Fitting a nanobody to a Dabb barrel protein

Our target is Dabb, a stress responsive alpha-beta barrel domain protein from Euzebya, or possibly one domain of it. The site we are looking at is where a helix near its C-terminus runs into a beta strand.

Here is the target: MLTHIVLFDVDTPDNAEEVVRRLTEMAPKIDVVESLEVGRDVIGSDRSWQIGLIVKLADRDALDTYATHPEHVAVLEFIRAVVTRSAAVDFIS

And here is the starting binder, a 122-residue nanobody: QVQLQESGGGLVQAGGSLRLSCAASGTSSSLGIMGWYRQAPGKEREFVATIFYVGGTDYADSVKGRFTISRDNAKNTVYLQMNSLKPEDTAVYYCAVARGLVLESERDVAYWGQGTQVTVSS

Here is the predicted structure of the unmutated complex.
């Protein structure tokens, strides 16, 4: 099991809602996605990020298939135009 | 298909400044997240700085306060202003475009530039 986690901020709250919507709608279109959770932060502390994404995948090959999948690429193109900061971690468990 | 061309490298005395440029060609769409990496002799290529399309930035701890990344989206060009240069900044500097939403390791890079040498003498 590979867990792909991304934290990111975007330029406006409206774009944050749009990112969450697009990622949510994307998940059932990508067969290798075993689960996807995405949401907006509810705490708002100095160390908080605006958006959290958790994707569970079978392995590194599934991560590569996810990363290059046309549905993911389309969402990623939107996110890249609005993202102001991001971080990620990938781990096997 | 995307081509990245760095310029502005050279030899400089410690305490000096240089400005690197990276021009991108071969695409009609925005290049999203761009950045700089460097490779010193005998070392792995390491992250230096990243800039997001809307202007957010992040830096490696070793260069914070000395280096400034900026971009001109109309020209598809990213810049690295390097001030207060130290001998340990000596490296080949590479422009990079992210494959995803982060630039932290070499695995995050979709496209690399050819590299430009920066040499800081003591």
């Amino acid at each position: 099991m590979l867990t792909h986690i991304v934290l990111f901020d975007v330029d406006t709250p409206d774009n944050a809602e749009e990112v969450v919507r697009r990622l949510t709608e994307m998940a059932p279109k990508i067969d290798v996605v075993e689960s996807l959770e995405v949401g907006r932060d509810v705490i708002g502390s100095d160390r908080s990020w605006q958006i959290g994404l958790i994707v569970k995948l079978a392995d590194r090959d599934a991560l590569d298939t996810y990363a290059t999948h046309p549905e993911h690429v389309a969402v990623l193109e939107f996110i890249r135009a609005v993202v102001t900061r991001s971080a990620a971690v990938d781990f096997i468990s | 298909q995307v081509q990245l061309q760095e310029s502005g490298g050279g030899l400089v005395q410690a305490g000096g400044s240089l400005r690197l440029s990276c021009a991108a060609s071969g695409t009609s769409s925005s290049l999203g997240i761009m950045g700089w990496y460097r490779q010193a002799p005998g070392k792995e290529r390491e992250f230096v700085a990243t800039i997001f399309y809307v202007g957010g930035t992040d830096y490696a701890d070793s260069v914070k306060g000395r280096f400034t990344i900026s971009r001109d989206n109309a020209k598809n060009t990213v810049y690295l202003q390097m001030n207060s240069l130290k001998p340990e900044d000596t490296a080949v500097y590479y422009c990079a475009v992210a494959r995803g939403l982060v630039l932290e390791s070499e695995r995050d890079v979709a496209y690399w530039g050819q590299g430009t040498q920066v040499t800081v003498s003591s």

Numbering is sequential along each chain, with no antibody scheme. Every structure and every effect on binding comes from a computer prediction, and nothing is measured. Each mutant is made from, and compared with, the best design so far.

1. We begin with F52Y in the binder's CDR2. The phenylalanine has no contacts to report, since the starting design cannot be placed reliably. The result is a predicted gain, and we keep it. Y52 lies against target V83, T84 and R85 and hydrogen-bonds to S86, including its backbone, so the added hydroxyl probably helps anchor the ring.

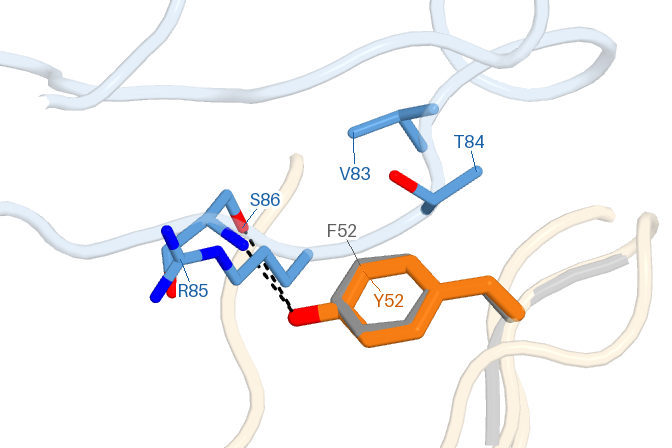
F52Y beside target V83, T84, R85 and S86, with the old side chain gray, the new one orange and target residues blue. The close-ups each come from a single predicted structure, whose polar contacts are dashed; the discussion ignores those that don't recur across predictions.

2. Y52F removes that hydroxyl, while V54A shortens a valine resting on target V82 and T84. The modelled interface deteriorates, and we discard the pair. The binding position is uncertain again, plausibly because the hydrogen bonds to target S86 are gone.

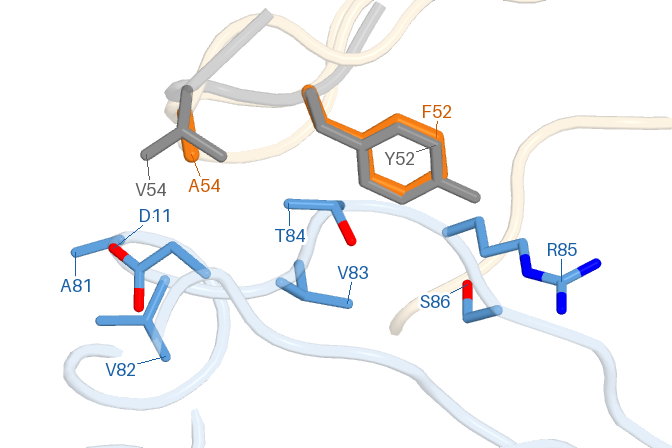
Y52F and V54A with target D11 and A81 through S86.

3. Now take V54A alone, trimming the side chain that meets target V82 and T84. Predicted binding is essentially unchanged, so we stay where we were. Alanine only grazes target A81 through T84. The valine seems dispensable, which points to Y52F as the cause of the previous loss.

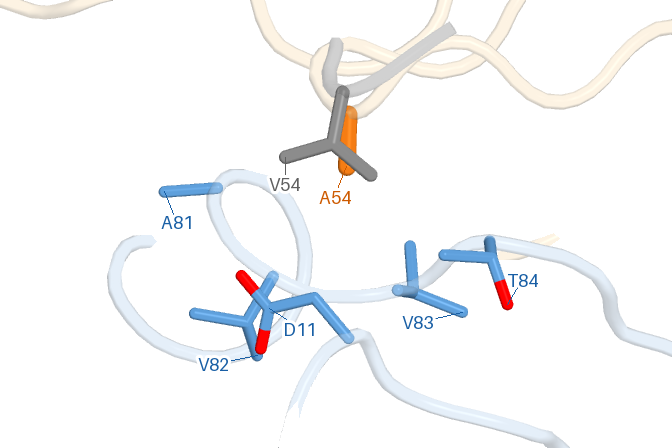
V54A with target D11 and A81 through T84.

4. The same V54A is paired with R99A in CDR3, where the arginine's backbone hydrogen-bonds to target R80. The model sees no real difference, and neither is kept. A54 touches target V82, and A99 makes the same backbone bond, which evidently needs no arginine side chain.

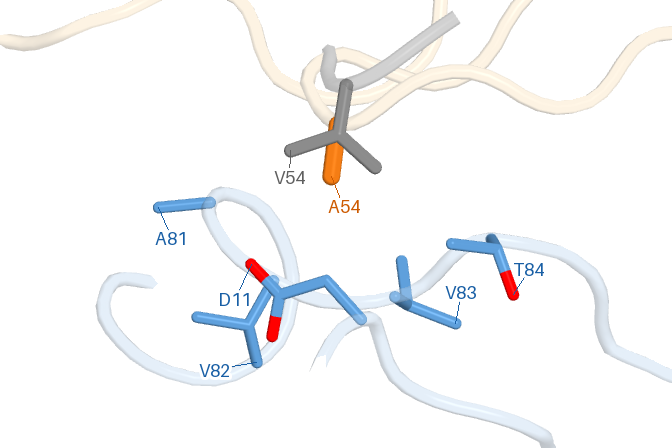
V54A with target D11, A81, V82, V83 and T84.

5. Y52H replaces the tyrosine lying along target V83 through S86, and Y53N replaces its neighbor, which contacts target A81. This mutant is much less likely to bind, by the model, and is dropped. No dependable complex emerges. Shrinking two aromatic side chains may remove too much surface, but we cannot apportion the blame.

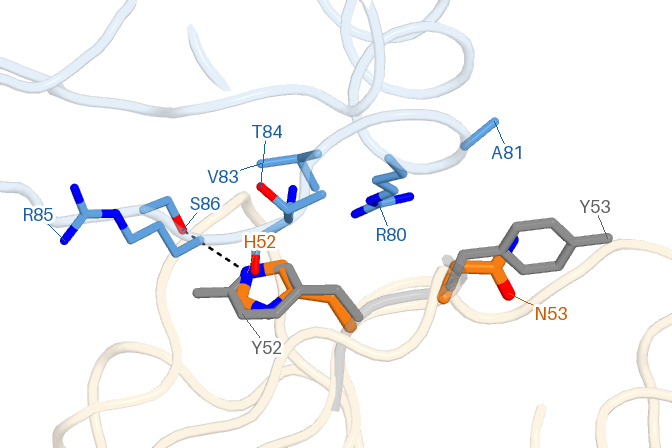
Y52H and Y53N with target R80, A81 and V83 through S86.

6. Y53K changes the tyrosine on target A81, and V54A the valine on target V82 and T84. The modelled interface improves, and both go forward. A54 still meets target V82, while K53 just brushes target R80. Since V54A alone is neutral, lysine probably supplies the gain, though this faint contact between like charges does not explain it.

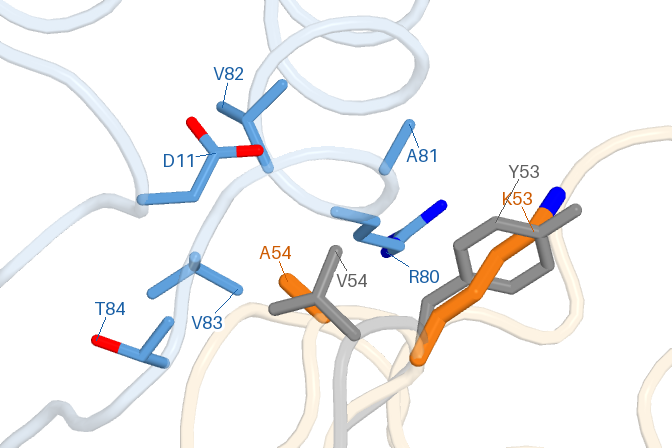
Y53K and V54A with target D11 and R80 through T84.

7. Y52W enlarges the ring along target V83 through S86, and R99D reverses the charge of the residue whose backbone bonds to target R80. We get a large predicted loss and set both aside. The model finds no convincing placement. Tryptophan may be too bulky, or aspartate may disturb CDR3; this mutant cannot tell us which.

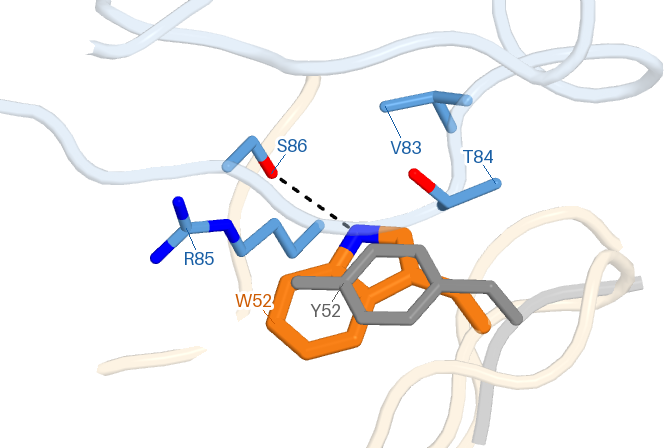
Y52W with target V83, T84, R85 and S86.

8. E106V changes a CDR3 glutamate that has no consistent contact with the target. Predicted binding holds level, and the substitution is not adopted. Valine makes no lasting contact either, as we might expect of a position outside the interface.

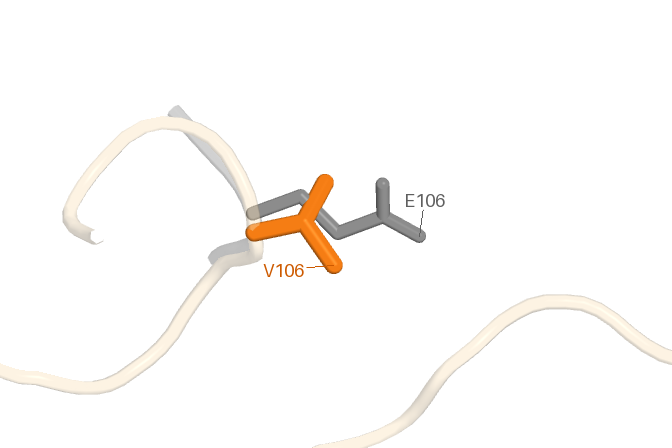
E106V, with no target residue near enough to draw.

9. Here we have S30V, Y52F and L101I. S30, in CDR1, rests on target R80, and Y52 covers target V83 through R85 and bonds to S86. L101, in CDR3, contacts target L76 and I79 and makes a backbone hydrogen bond to S86. The trio is expected to enhance affinity and becomes the best design so far. V30 only skims target R80, and F52 lies along target V83 through S86 without hydrogen bonds. I101 keeps its backbone bond and target I79, but trades L76 for V6 and F8. That hydrophobic fit may be what makes the hydroxyl dispensable now, although no substitution is isolated.

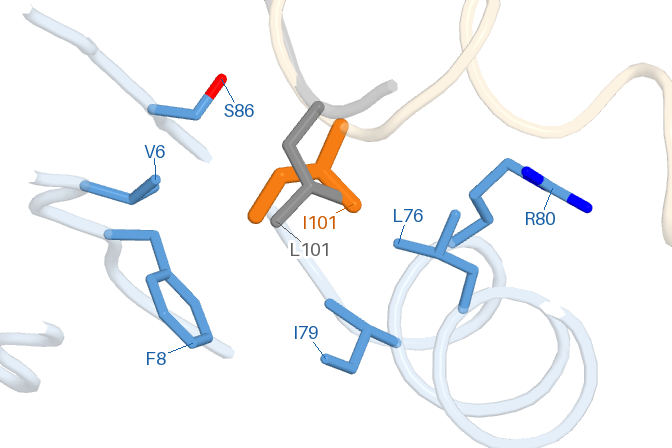
L101I with target V6, F8, L76, I79, R80 and S86.

10. I33V shortens a CDR1 side chain that sits on target V83, and G56A adds a methyl to a CDR2 glycine lightly touching target T84. The modelled interface deteriorates sharply, so we keep neither. The complex is no longer well defined. Lost hydrophobic contact or a strained loop could each be responsible.

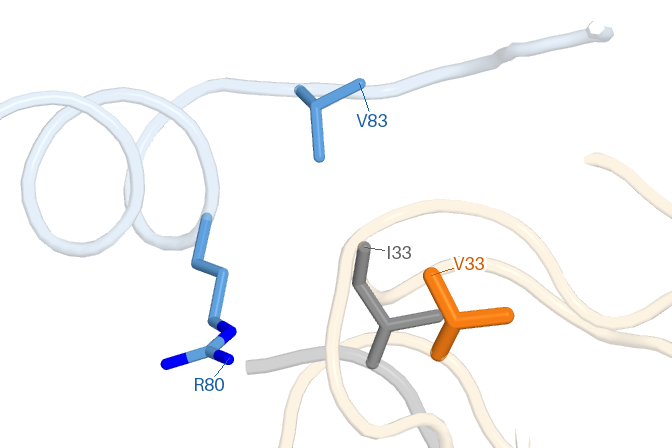
I33V with target R80 and V83.

11. E106V returns, at a position with no regular contact, together with R107S, whose arginine lies close to target R60. By the model, this mutant is more likely to bind, and we carry both forward. Neither new residue holds on to the target. E106V was neutral in an earlier background, so the likeliest reason is relief of repulsion between the two arginines.

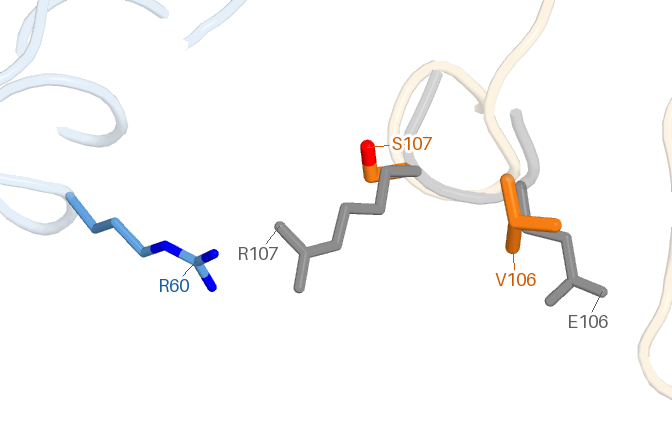
E106V and R107S with target R60.

12. G56L and G100A add side chains to two glycines, the first just touching target T84, the second target L76 and R80. The pair is expected to reduce affinity greatly and is rejected. No reliable binding position remains. Both mutants that replace G56 fare badly, hinting that it needs to stay glycine, but neither changes it alone.

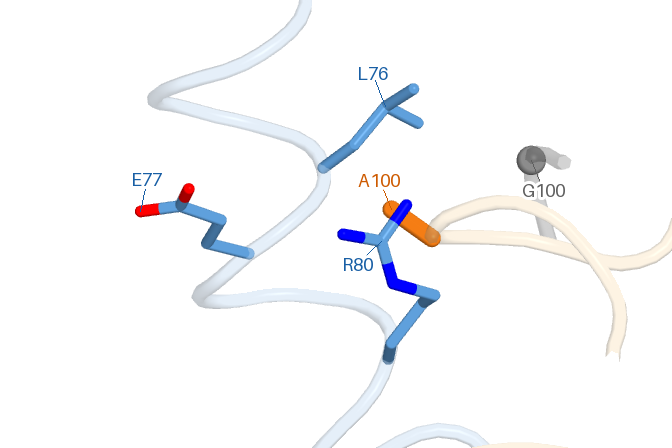
G100A laid onto the earlier design's pose, with target L76, E77 and R80.

13. G55A alters a CDR2 glycine that grazes target V83 and T84. This is a predicted loss, and glycine stays. A55 has no stable contact, and binder S29 loses its backbone hydrogen bond to target R80. Perhaps even a methyl reshapes the loop enough to shift the binder.

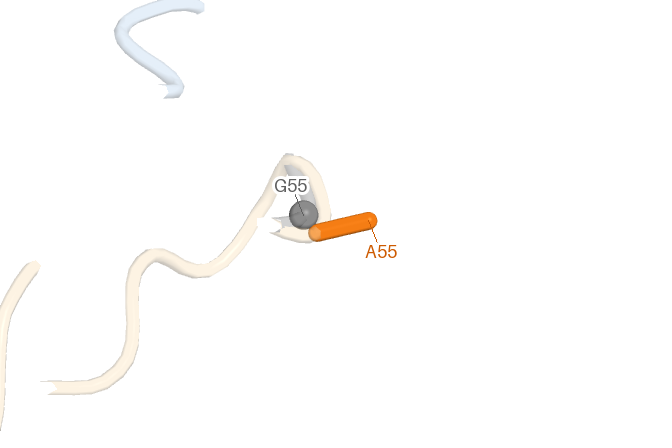
G55A, with no target residue within drawing range.

14. R99A now comes alone, at the residue bonded through its backbone to target R80. The prediction hardly moves, and we retain arginine. The hydrogen bond survives, again suggesting that the main chain does the work.

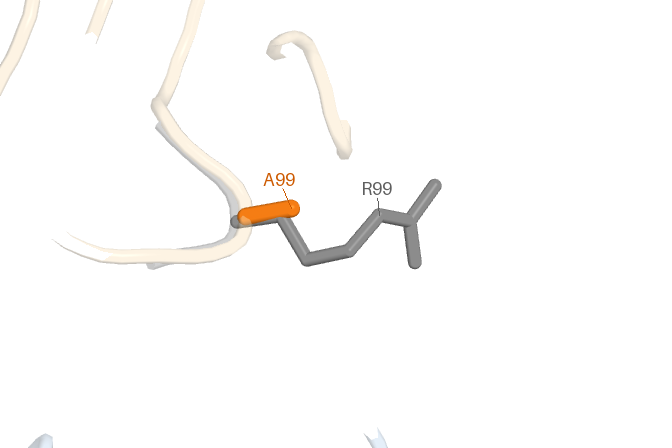
R99A, with no target residue close enough to show.

15. G55W puts a large ring on the glycine beside target V83 and T84. The mutant is far less likely to bind, by the model, and is discarded. It cannot be placed with any certainty. Together with G55A, this suggests that the loop needs glycine's flexibility or small size.

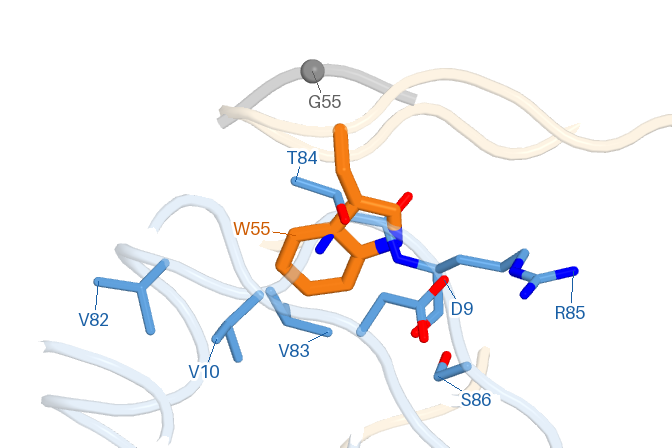
G55W laid onto the earlier design's pose, with target D9, V10 and V82 through S86.

16. I101M replaces the isoleucine that contacts target V6, F8 and I79 and bonds through its backbone to S86. The change is expected to reduce affinity, so isoleucine stays. Methionine keeps all of this and adds target L76, while binder I33 picks up target R80. These contacts do not explain the loss; a stiffer, branched side chain may simply fit better.

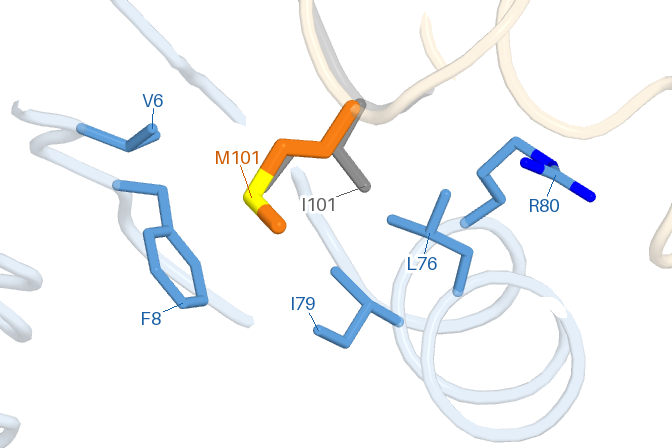
I101M with target V6, F8, L76, I79 and R80.

17. F52M swaps the ring along target V83 through S86 for a flexible chain. The predicted loss is large, and we keep phenylalanine. The model no longer settles on a complex, suggesting that this stretch needs a flat aromatic face as well as hydrophobicity.

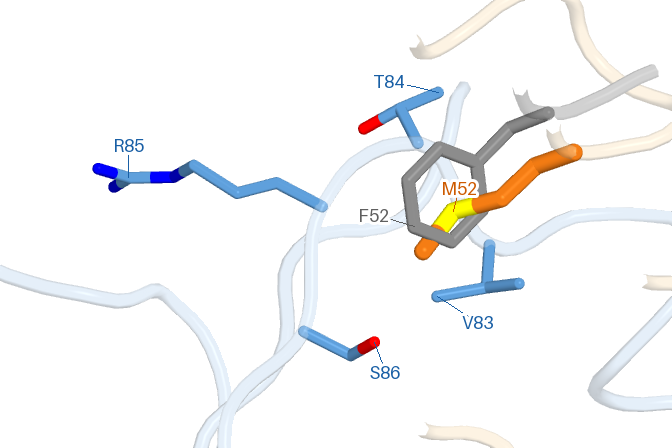
F52M with target V83, T84, R85 and S86.

18. G100Y enlarges the glycine brushing target L76 and R80, and V102M lengthens a valine lying on target S86, A87 and A88. The modelled interface deteriorates, and neither is kept. Y100 reaches target A67 and L76 and makes a backbone bond to R80, while M102 retains only target A87 and A88. Binder I33 gains target R80, F52 loses target S86, and I101 exchanges target V6 for S86. The extra bulk may push CDR3 out of its preferred seat.

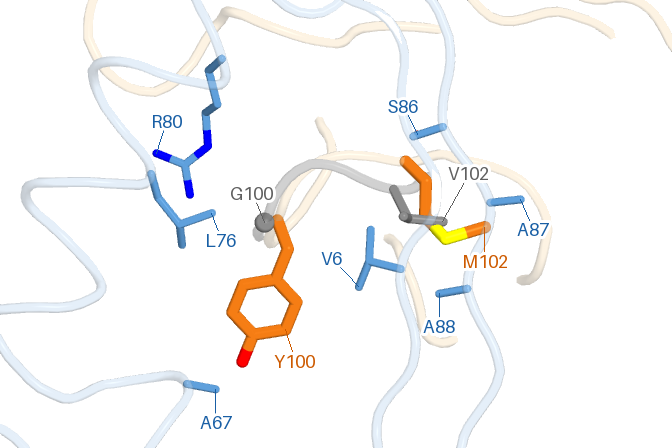
G100Y and V102M with target V6, A67, L76, R80, S86, A87 and A88.

19. E104R reverses the charge of a CDR3 residue with no persistent target contact. We see a predicted gain and keep it. R104 makes no regular contact either, and binder F52 loses target S86, so contacts do not account for the result. Long-range attraction to this acidic target is one possibility.

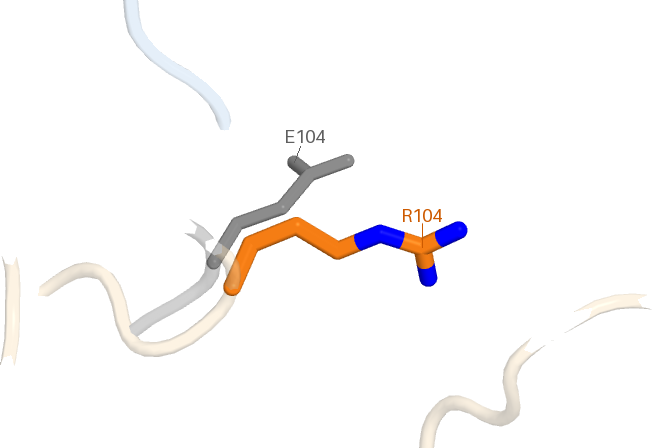
E104R, with no target residue near enough to draw.

That mutant is the best overall. It carries S30V, Y53K, V54A, L101I, E104R, E106V and R107S, with position 52 back at phenylalanine. It has a confidently modelled interface and is predicted to be far more likely to bind than the start.

Its sequence is: QVQLQESGGGLVQAGGSLRLSCAASGTSSVLGIMGWYRQAPGKEREFVATIFKAGGTDYADSVKGRFTISRDNAKNTVYLQMNSLKPEDTAVYYCAVARGIVLRSVSDVAYWGQGTQVTVSS

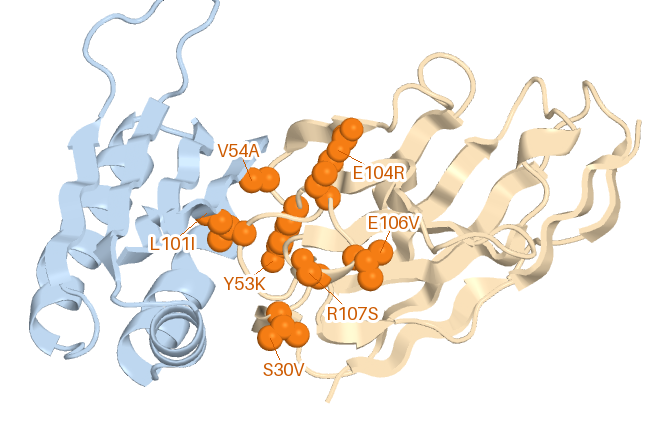
The final complex, with the target pale blue, the binder pale orange and side chains that differ from the start as orange spheres.

So what does this target want? The predictions favor a largely hydrophobic interface secured by backbone hydrogen bonds. Binder position 52 needs phenylalanine or tyrosine along target V83 through R85, with the hydroxyl helpful early and dispensable later. At 101 they favor isoleucine, contacting target V6, F8 and I79 while its backbone bonds to S86. Binder I33 on target V83, A54 on V82, and V102 on S86 and A87 add compact nonpolar contacts. Binder 99 holds target R80 through its backbone, so alanine serves as well as arginine.

At the edges, the predictions favor lysine at binder 53, arginine at 104 and, probably, no positive charge at 107 near target R60. They argue against methionine at 52 or 101 and against replacing G55. Replacing G56 or G100 also looks risky, though that evidence comes only from combined substitutions.